An isoleucine on a loop of the target, a PPPDE domain-containing protein from Herpotrichiellaceae, was the landmark of this site: the starting nanobody surrounded it with both framework and CDR side chains. All structures were modelled, and each edit's effect on binding was computed rather than measured.

Target sequence: MATYNVYIAEYISMPIFHNLLYIEFEPGKGRMYHVTGGHNVGWQYETREKDKIDDSIQFYGKHPKGTIAGADLQKVDQICRTVPMPRNQVLYGVPRNKDCRHWVLDALAKMEQQGVFKPSK

Starting nanobody: QVQLQESGGGLVQPGGSLRLSCAASGFTVSNYIMYWVRQAPEKGLEWVSVIDDSGSSAYYADSVKGRFTVSRDNAKNTLYLQMNSLKPEDAAQYYCAKAKNRGFGFDDDVRGQGTQVTVSS

The predicted pose of the binder on its target:
């Protein structure tokens, strides 16, 4: 049964690098899951396929996080759509602003909770 | 027509300095995040630096941090890279680039033809 590597991928941006969930089907080719926009314009969930992730001039790198079975791949988009958008909040008088980086971690955690994502050591 | 033109490359001894310039036309650089990348022979693109639209914040690759300084002169529509303490491993074709959006985008950004930096041992 096929298994696919799961990464957090980073793209050059400001004030922080953009983070996204990347599932690689072949070297450099896979599907991306992320939220774009921001608190000012609203966050949107997007998914797309990319034929050569490392040919983009904005591509910074990818960080392996674990694996997913091919049989579970169809569940990833469904689970990601249930992950809440990043929220700004103040906790104990300190701003706790969330962004695309937090959404990716929350998506991985939810996928793990549902038995879809298997983290690596 | 959006264009970027790099200049200021050349041959330098180890420990030497160069200042690269990137002249922009067809768009206003103050509206965009700008960045430098480089490519050594038979290697992929390597990110060097990114600078925000005002020039108040910049990030650097670990390999150049402390030696390189990115800056912008928005009045002249120009981006700069000051390179000090140059090493043989810095030899590469250097490109400036603009983000396609003010933030993140998947598509490749506009970049120039590049300028060659050669560090002779």
């Amino acid at each position: 049964m096929a298994t696919y590597n799961v990464y957090i991928a980073e793209y050059i941006s400001m004030p922080i690098f953009h983070n996204l969930l990347y599932i690689e089907f072949e070297p450099g080719k896979g599907r991306m899951y992320h939220v774009t926009g921001g608190h000012n314009v609203g966050w949107q969930y997007e998914t797309r396929e990319k034929d050569k992730i490392d040919d983009s001039i904005q591509f910074y790198g990818k960080h392996p996080k674990g694996t997913i079975a091919g049989a579970d791949l169809q569940k990833v988009d469904q689970i990601c759509r249930t992950v809440p958008m990043p929220r700004n909040q103040v906790l104990y008088g300190v701003p706790r602003n969330k962004d695309c980086r937090h959404w990716v971690l929350d998506a991985l955690a939810k996928m793990e909770q549902q038995g879809v994502f298997k983290p690596s050591k | 027509q959006v264009q970027l033109q790099e200049s200021g490359g050349g041959l330098v001894q180890p420990g030497g300095s160069l200042r690269l310039s990137c002249a922009a036309s067809g768009f206003t650089v103050s509206n965009y995040i700008m960045y430098w990348v480089r490519q050594a022979p038979e290697k992929g693109l390597e990110w060097v630096s990114v600078i925000d639209d005002s020039g108040s914040s910049a990030y650097y690759a670990d390999s150049v941090k402390g030696r390189f300084t990115v800056s912008r002169d928005n009045a002249k529509n120009t981006l700069y890279l000051q390179m000090n303490s140059l090493k043989p491993e810095d030899a590469a074709q250097y490109y400036c680039a603009k983000a396609k959006n003010r933030g993140f985008g998947f598509d490749d950004d506009v970049r120039g033809q590049g300028t060659q930096v050669t560090v002779s041992s």

Numbering was sequential along each chain, not by an antibody scheme. The landmark, target Ile57, lay against binder Tyr35, Val37, Leu45, Ala97 and Arg111. Target Met14 met binder Ile33, Val50, Asp52 and Tyr59. From CDR3, Phe104 and Phe106 reached the target's strands around His34.

## Variant 1: position 106

Phe106Val scored above the starting design and was kept. In CDR3, phenylalanine had rested on target Leu20, Met32, His34 and Arg48, whereas valine met Tyr11, Met32 and His34. Binder Phe104 also left target Tyr11 and His34, gaining Ile16 and a backbone hydrogen bond with Gly37. The smaller side chain may have let the loop settle more comfortably.

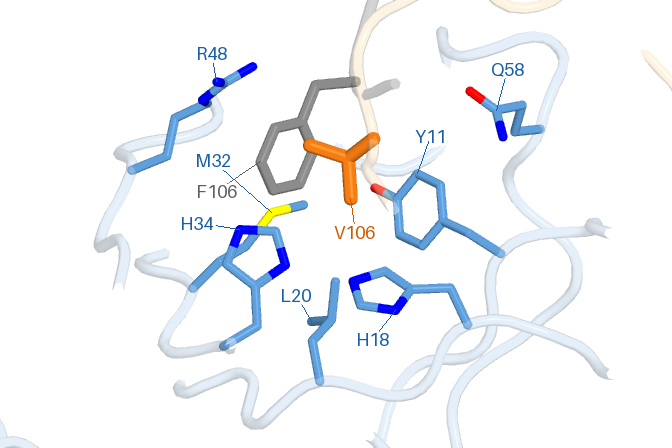
Phe106Val, with the old side chain gray, the new one orange, and target residues including Tyr11, Met32 and His34 blue. The close-ups each come from a single predicted structure, whose polar contacts are dashed; the text goes by what most predictions agree on, which may be fewer bonds.

## Variant 2: positions 33, 104 and 106

Ile33Leu/Phe104Tyr/Val106Ile scored above the best design so far, and all three edits were carried forward. In CDR1, Leu33 touched target Ser13 as well as Met14. Tyr104 kept the phenylalanine's contacts and added target Met14, while the longer Ile106 reached target Arg48 and made a backbone hydrogen bond to Ser56. Fuller packing plausibly helped, though no edit could be credited alone.

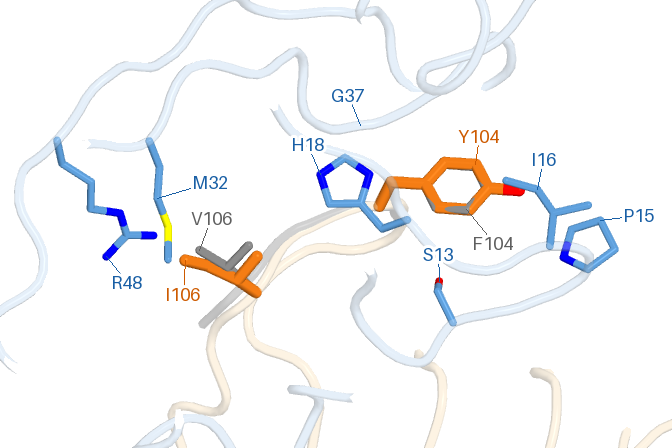
Phe104Tyr and Val106Ile beside target Ile16, His18, Met32 and Arg48.

## Variant 3: positions 35, 57 and 104

Tyr35Gly/Ser57Thr/Tyr104Asn scored far below the best design so far. Binder Tyr35 had packed against target Ile12, Ile57 and Gln58 and supplied hydrogen bonds; glycine only grazed Ile57. Asn104 held target Gly37 and Trp43 but lost Ile16, His18 and others. Binder position 57 was peripheral. The pose shifted, probably because two large rings had been removed.

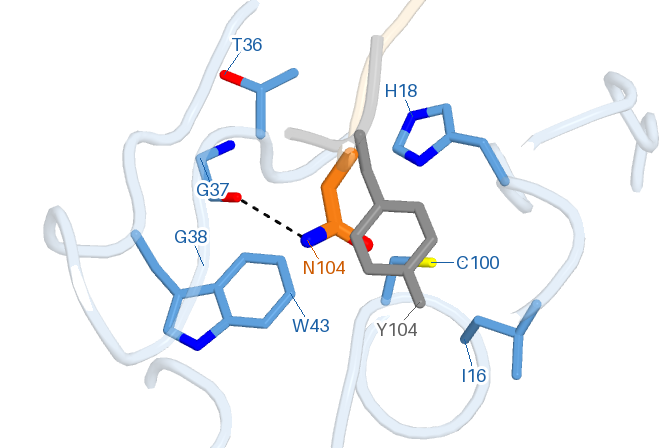
Tyr104Asn among target Ile16, His18, Gly37 and Trp43.

## Variant 4: positions 51, 107 and 108

Ile51Met/Asp107Glu/Asp108Tyr was expected to hurt greatly. Glu107 preserved the salt bridge to target Arg48, Tyr108 lay on target Ile57 as aspartate had, and binder position 51 still only brushed target Met14. These contacts did not explain the drop.

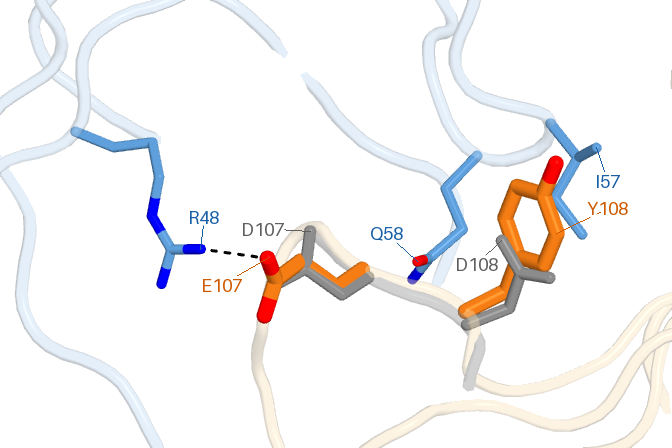
Asp107Glu and Asp108Tyr with target Arg48, Ile57 and Gln58.

## Variant 5: positions 101, 102 and 106

Asn101Ser/Arg102Glu/Ile106Val scored below the best design so far. The first two edits removed faint contacts with target Thr36 and Val41. Val106 traded packing on target Arg48 for a backbone hydrogen bond, and binder Asp107 lost its salt bridge to that arginine. This rearrangement of CDR3 may have been the cost.

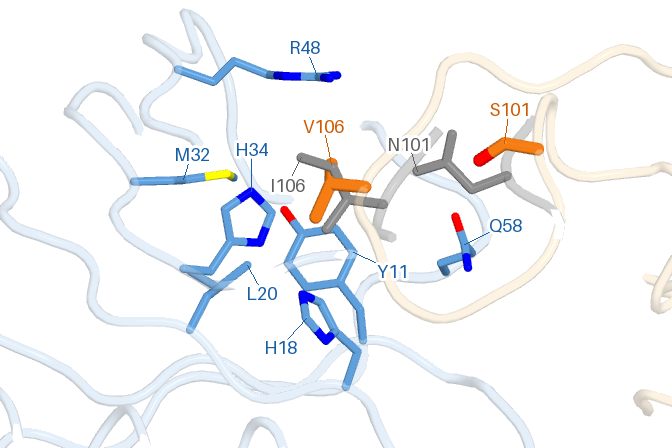
Ile106Val and Asn101Ser, with target Tyr11, Met32, His34 and Arg48.

## Variant 6: positions 33, 101 and 103

Leu33Tyr/Asn101Phe/Gly103Leu scored far below the best design so far. Tyr33 hydrogen-bonded to the backbone of target Met14 but left Ser13, and Phe101 found no lasting partner. Leu103 settled on target Gly37 and Val41, while binder Tyr104 lost its packing on Gly37. Bulk in place of a flexible glycine may have crowded the loop.

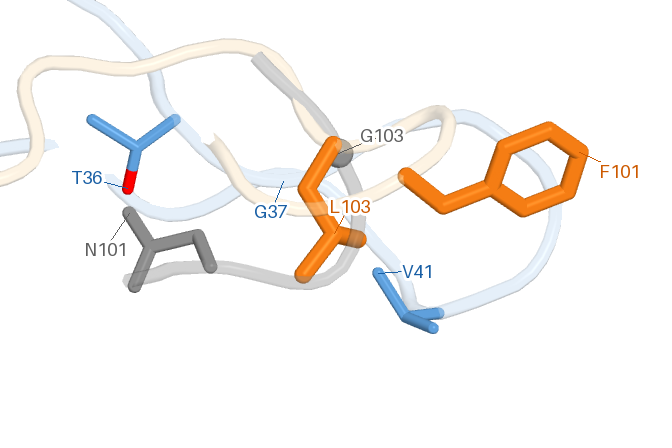
Gly103Leu and Asn101Phe with target Thr36, Gly37 and Val41.

## Variant 7: positions 29, 33, 99 and 106

Val29Ile/Leu33Ile/Ala99Gly/Ile106Val scored above variant 2 and became the best design so far. Ile33 kept the leucine's partners, and Val106 gave up target Met32 while its backbone hydrogen bond moved from Ser56 to Arg48. In the framework, Leu45 gained target Ile57, and Trp47 gained target Phe17 and Tyr60, although binder Tyr35 and Tyr59 lost hydrogen bonds. Positions 29 and 99 stayed off the target, so any contribution was presumably indirect, perhaps through loop shape.

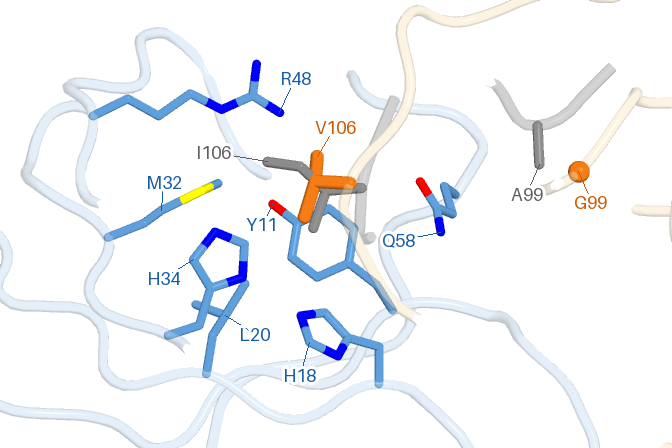
Ile106Val and Ala99Gly, with target Tyr11, Met32, His34 and Arg48.

## Variant 8: positions 51, 102 and 104

Ile51Phe/Arg102His/Tyr104Gly was expected to hurt severely. Gly104 retained none of the tyrosine's contacts, among them target Ile16, His18, Trp43 and Cys100. The pose changed, His102 moved to target Ser13, Gly37 and Gly38, and Phe51 stayed clear of the target. The new hydrogen bonds apparently could not replace the ring's packing.

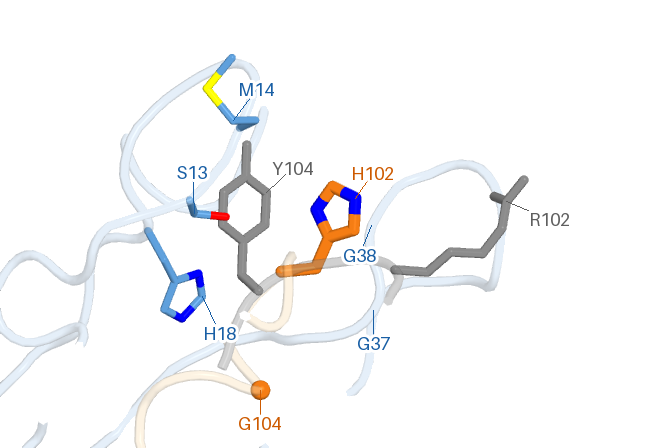
Tyr104Gly and Arg102His near target Ser13, His18 and Gly37, with the old binder laid onto the new pose.

## Variant 9: positions 58, 105 and 109

Ala58Trp/Gly105His/Asp109Gln scored below the best design so far. Contacts at binder positions 58 and 105 were unchanged. Asp109, however, had hydrogen-bonded to target Ser56 and the backbone of Ile57, and glutamine bonded to Gln58 instead. A short carboxylate may have suited that loop better, as binder Tyr35, Val37 and Tyr95 also lost target Ile57.

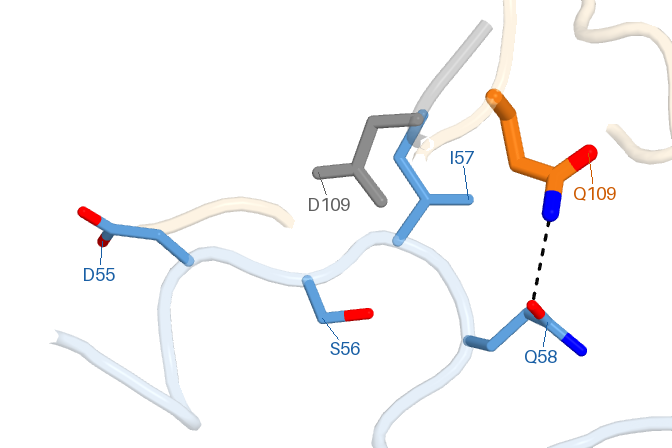
Asp109Gln beside target Ser56, Ile57 and Gln58.

## Variant 10: positions 35, 51 and 59

Tyr35His/Ile51Tyr/Tyr59Phe scored far below the best design so far. His35 kept target Ile12 but no longer reached Ile57 or Gln58, while Phe59 preserved the packing on target Met14 and Pro15. The smaller ring at 35 was one suspect. Another was Tyr51, which had no stable target contact but might have disturbed the nanobody's own packing.

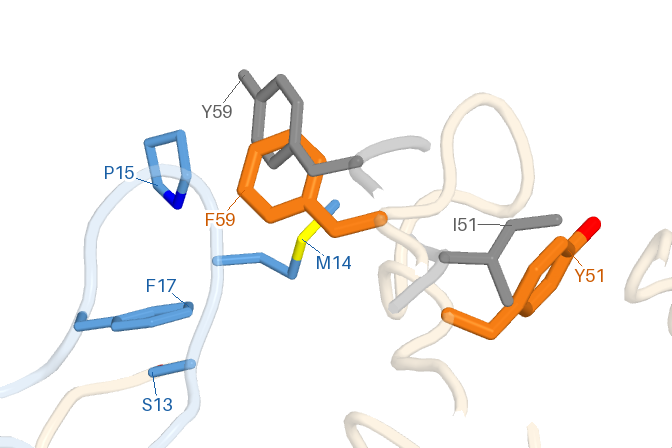
Tyr59Phe and Ile51Tyr with target Met14, Pro15 and Phe17.

## Variant 11: positions 33, 54, 100 and 102

Ile33Leu/Ser54Thr/Lys100Ser/Arg102Ser was expected to hurt. Leu33 still met target Ser13 and Met14, and binder positions 54 and 100 remained off the interface. The short Ser102 only skimmed target Val41, where arginine had packed. Binder Val37 and Tyr95 lost target Ile57, suggesting a looser fit away from the edits.

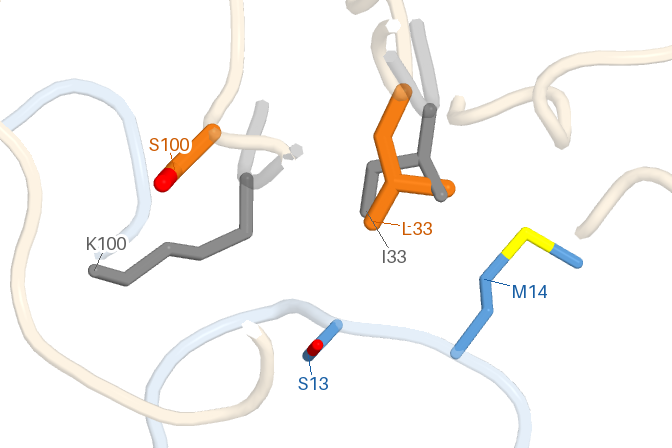
Ile33Leu and Lys100Ser, with target Ser13 and Met14.

## Variant 12: positions 29, 33, 101 and 102

Ile29Phe/Ile33Leu/Asn101Ser/Arg102Tyr scored below the best design so far. Among the edited residues, only Tyr102 changed its contact, touching target Val41 more lightly than arginine had. Elsewhere, binder Tyr35 and Tyr95 lost target Ile57, and binder Gly105 lost its hydrogen bond to target Gln58. These losses may have mattered, but could not be traced to one edit.

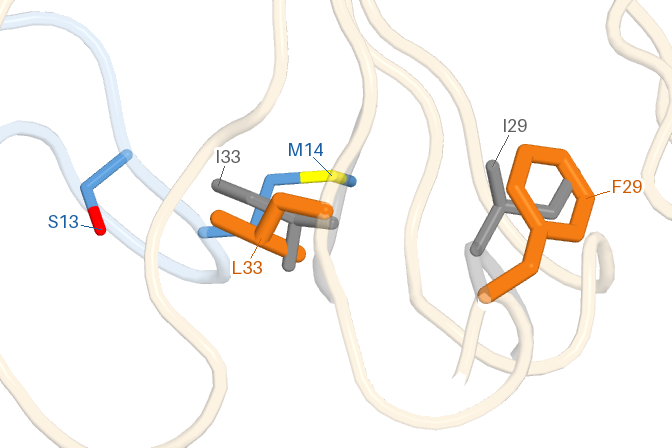
Ile33Leu and Ile29Phe, with target Ser13 and Met14.

## Variant 13: positions 33, 54, 101 and 102

Ile33Trp/Ser54Thr/Asn101Ser/Arg102Ser was expected to hurt greatly. Trp33 still lay on target Ser13 and Met14, but binder Asp52 lost Met14, Tyr35 lost target Ile57, and Trp47 lost target Tyr60. Ser102 hardly reached target Val41, and the other edits lay off the interface. The bulky indole may have displaced its neighbours.

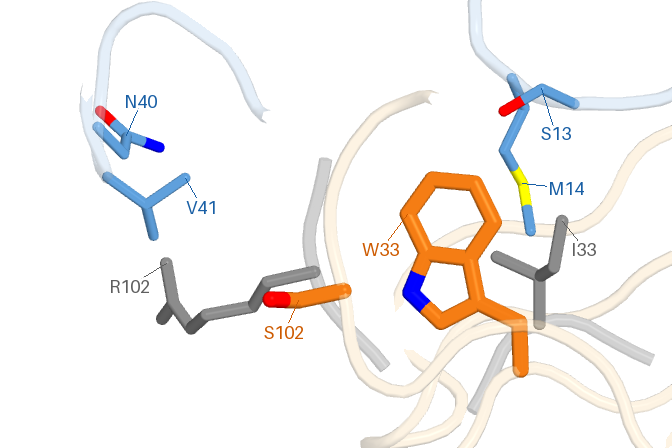
Ile33Trp and Arg102Ser with target Ser13, Met14, Asn40 and Val41.

## Variant 14: position 102

Arg102Glu scored about level with the best design so far and was not kept. Glutamate packed on target Val41 as arginine had, and added a hydrogen bond to Asn40. Since reversing the charge made little difference, charge seemed unimportant here.

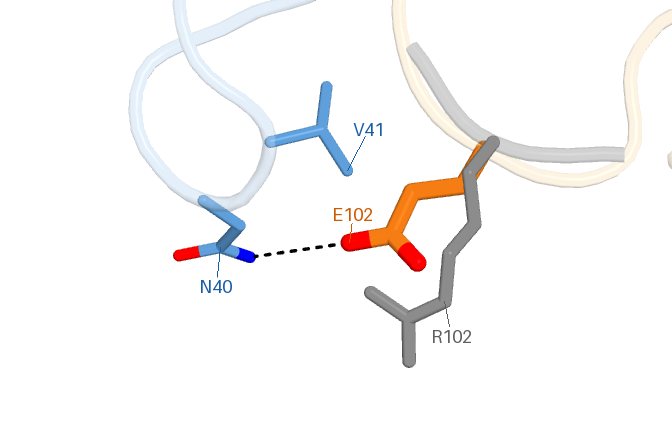
Arg102Glu beside target Asn40 and Val41.

## Variant 15: position 107

Asp107Asn was expected neither to help nor to hurt, and aspartate stayed. The hydrogen bond to target Gln58 came from the binder's backbone and survived, with asparagine adding some packing there. Asp107 had no salt bridge in this design, which may explain why its charge was dispensable.

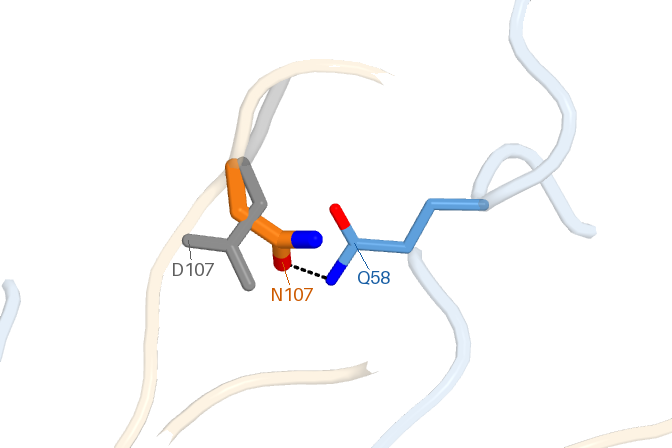
Asp107Asn beside target Gln58.

## Variant 16: positions 33, 59, 97 and 104

Ile33Thr/Tyr59Arg/Ala97Val/Tyr104Leu scored below the best design so far. Thr33 lost target Ser13, Arg59 exchanged target Pro15 for Phe17, and Val97 stayed on target Ile57. Leu104 held target Ile16, His18, Trp43 and the Gly37 hydrogen bond, but lost Ser13, Met14 and Cys100. Leucine seemed to be only a partial substitute for the ring.

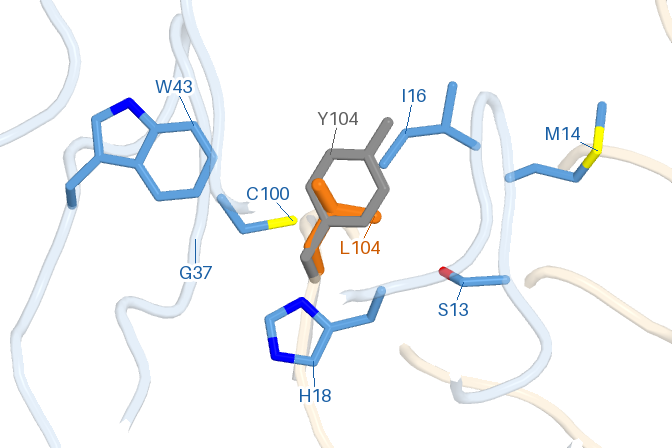
Tyr104Leu among target Ile16, His18, Trp43 and Cys100.

## The best design

Variant 7 was the best overall and scored far above the start in predicted binding. Its net edits were Val29Ile/Ala99Gly/Phe104Tyr/Phe106Val, and its interface was modelled with confidence.

Final sequence: QVQLQESGGGLVQPGGSLRLSCAASGFTISNYIMYWVRQAPEKGLEWVSVIDDSGSSAYYADSVKGRFTVSRDNAKNTLYLQMNSLKPEDAAQYYCAKGKNRGYGVDDDVRGQGTQVTVSS

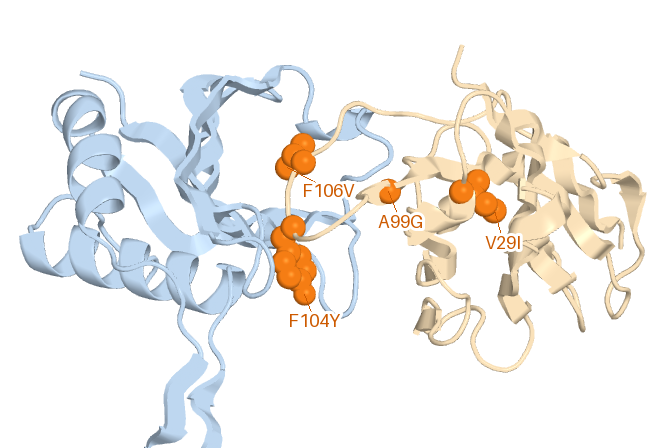
The final complex, with the target pale blue, the binder pale orange, and side chains that differ from the start as orange spheres.

## What the predictions favored

The predictions favored an aromatic ring at binder position 104, against target Ile16, His18 and Trp43, and tyrosine at 35, spanning target Ile12, Ile57 and Gln58. At 106 they favored a compact branched side chain, and valine over phenylalanine was the only gain isolated by a single edit. The best design also enclosed target Ile57 with hydrophobic framework residues, hydrogen-bonded to that loop through Asp109, and held target Met14 with Ile33, Val50 and Tyr59. Charge at binder positions 102 and 107 appeared negotiable.

The changes to avoid in the binder were smaller residues at 35 or 104, aromatic ones at 33, bulk at 103, and replacement of Ile51 or Asp109. Each came only alongside other edits, so these cautions were inferences from combinations that the predictions disfavored.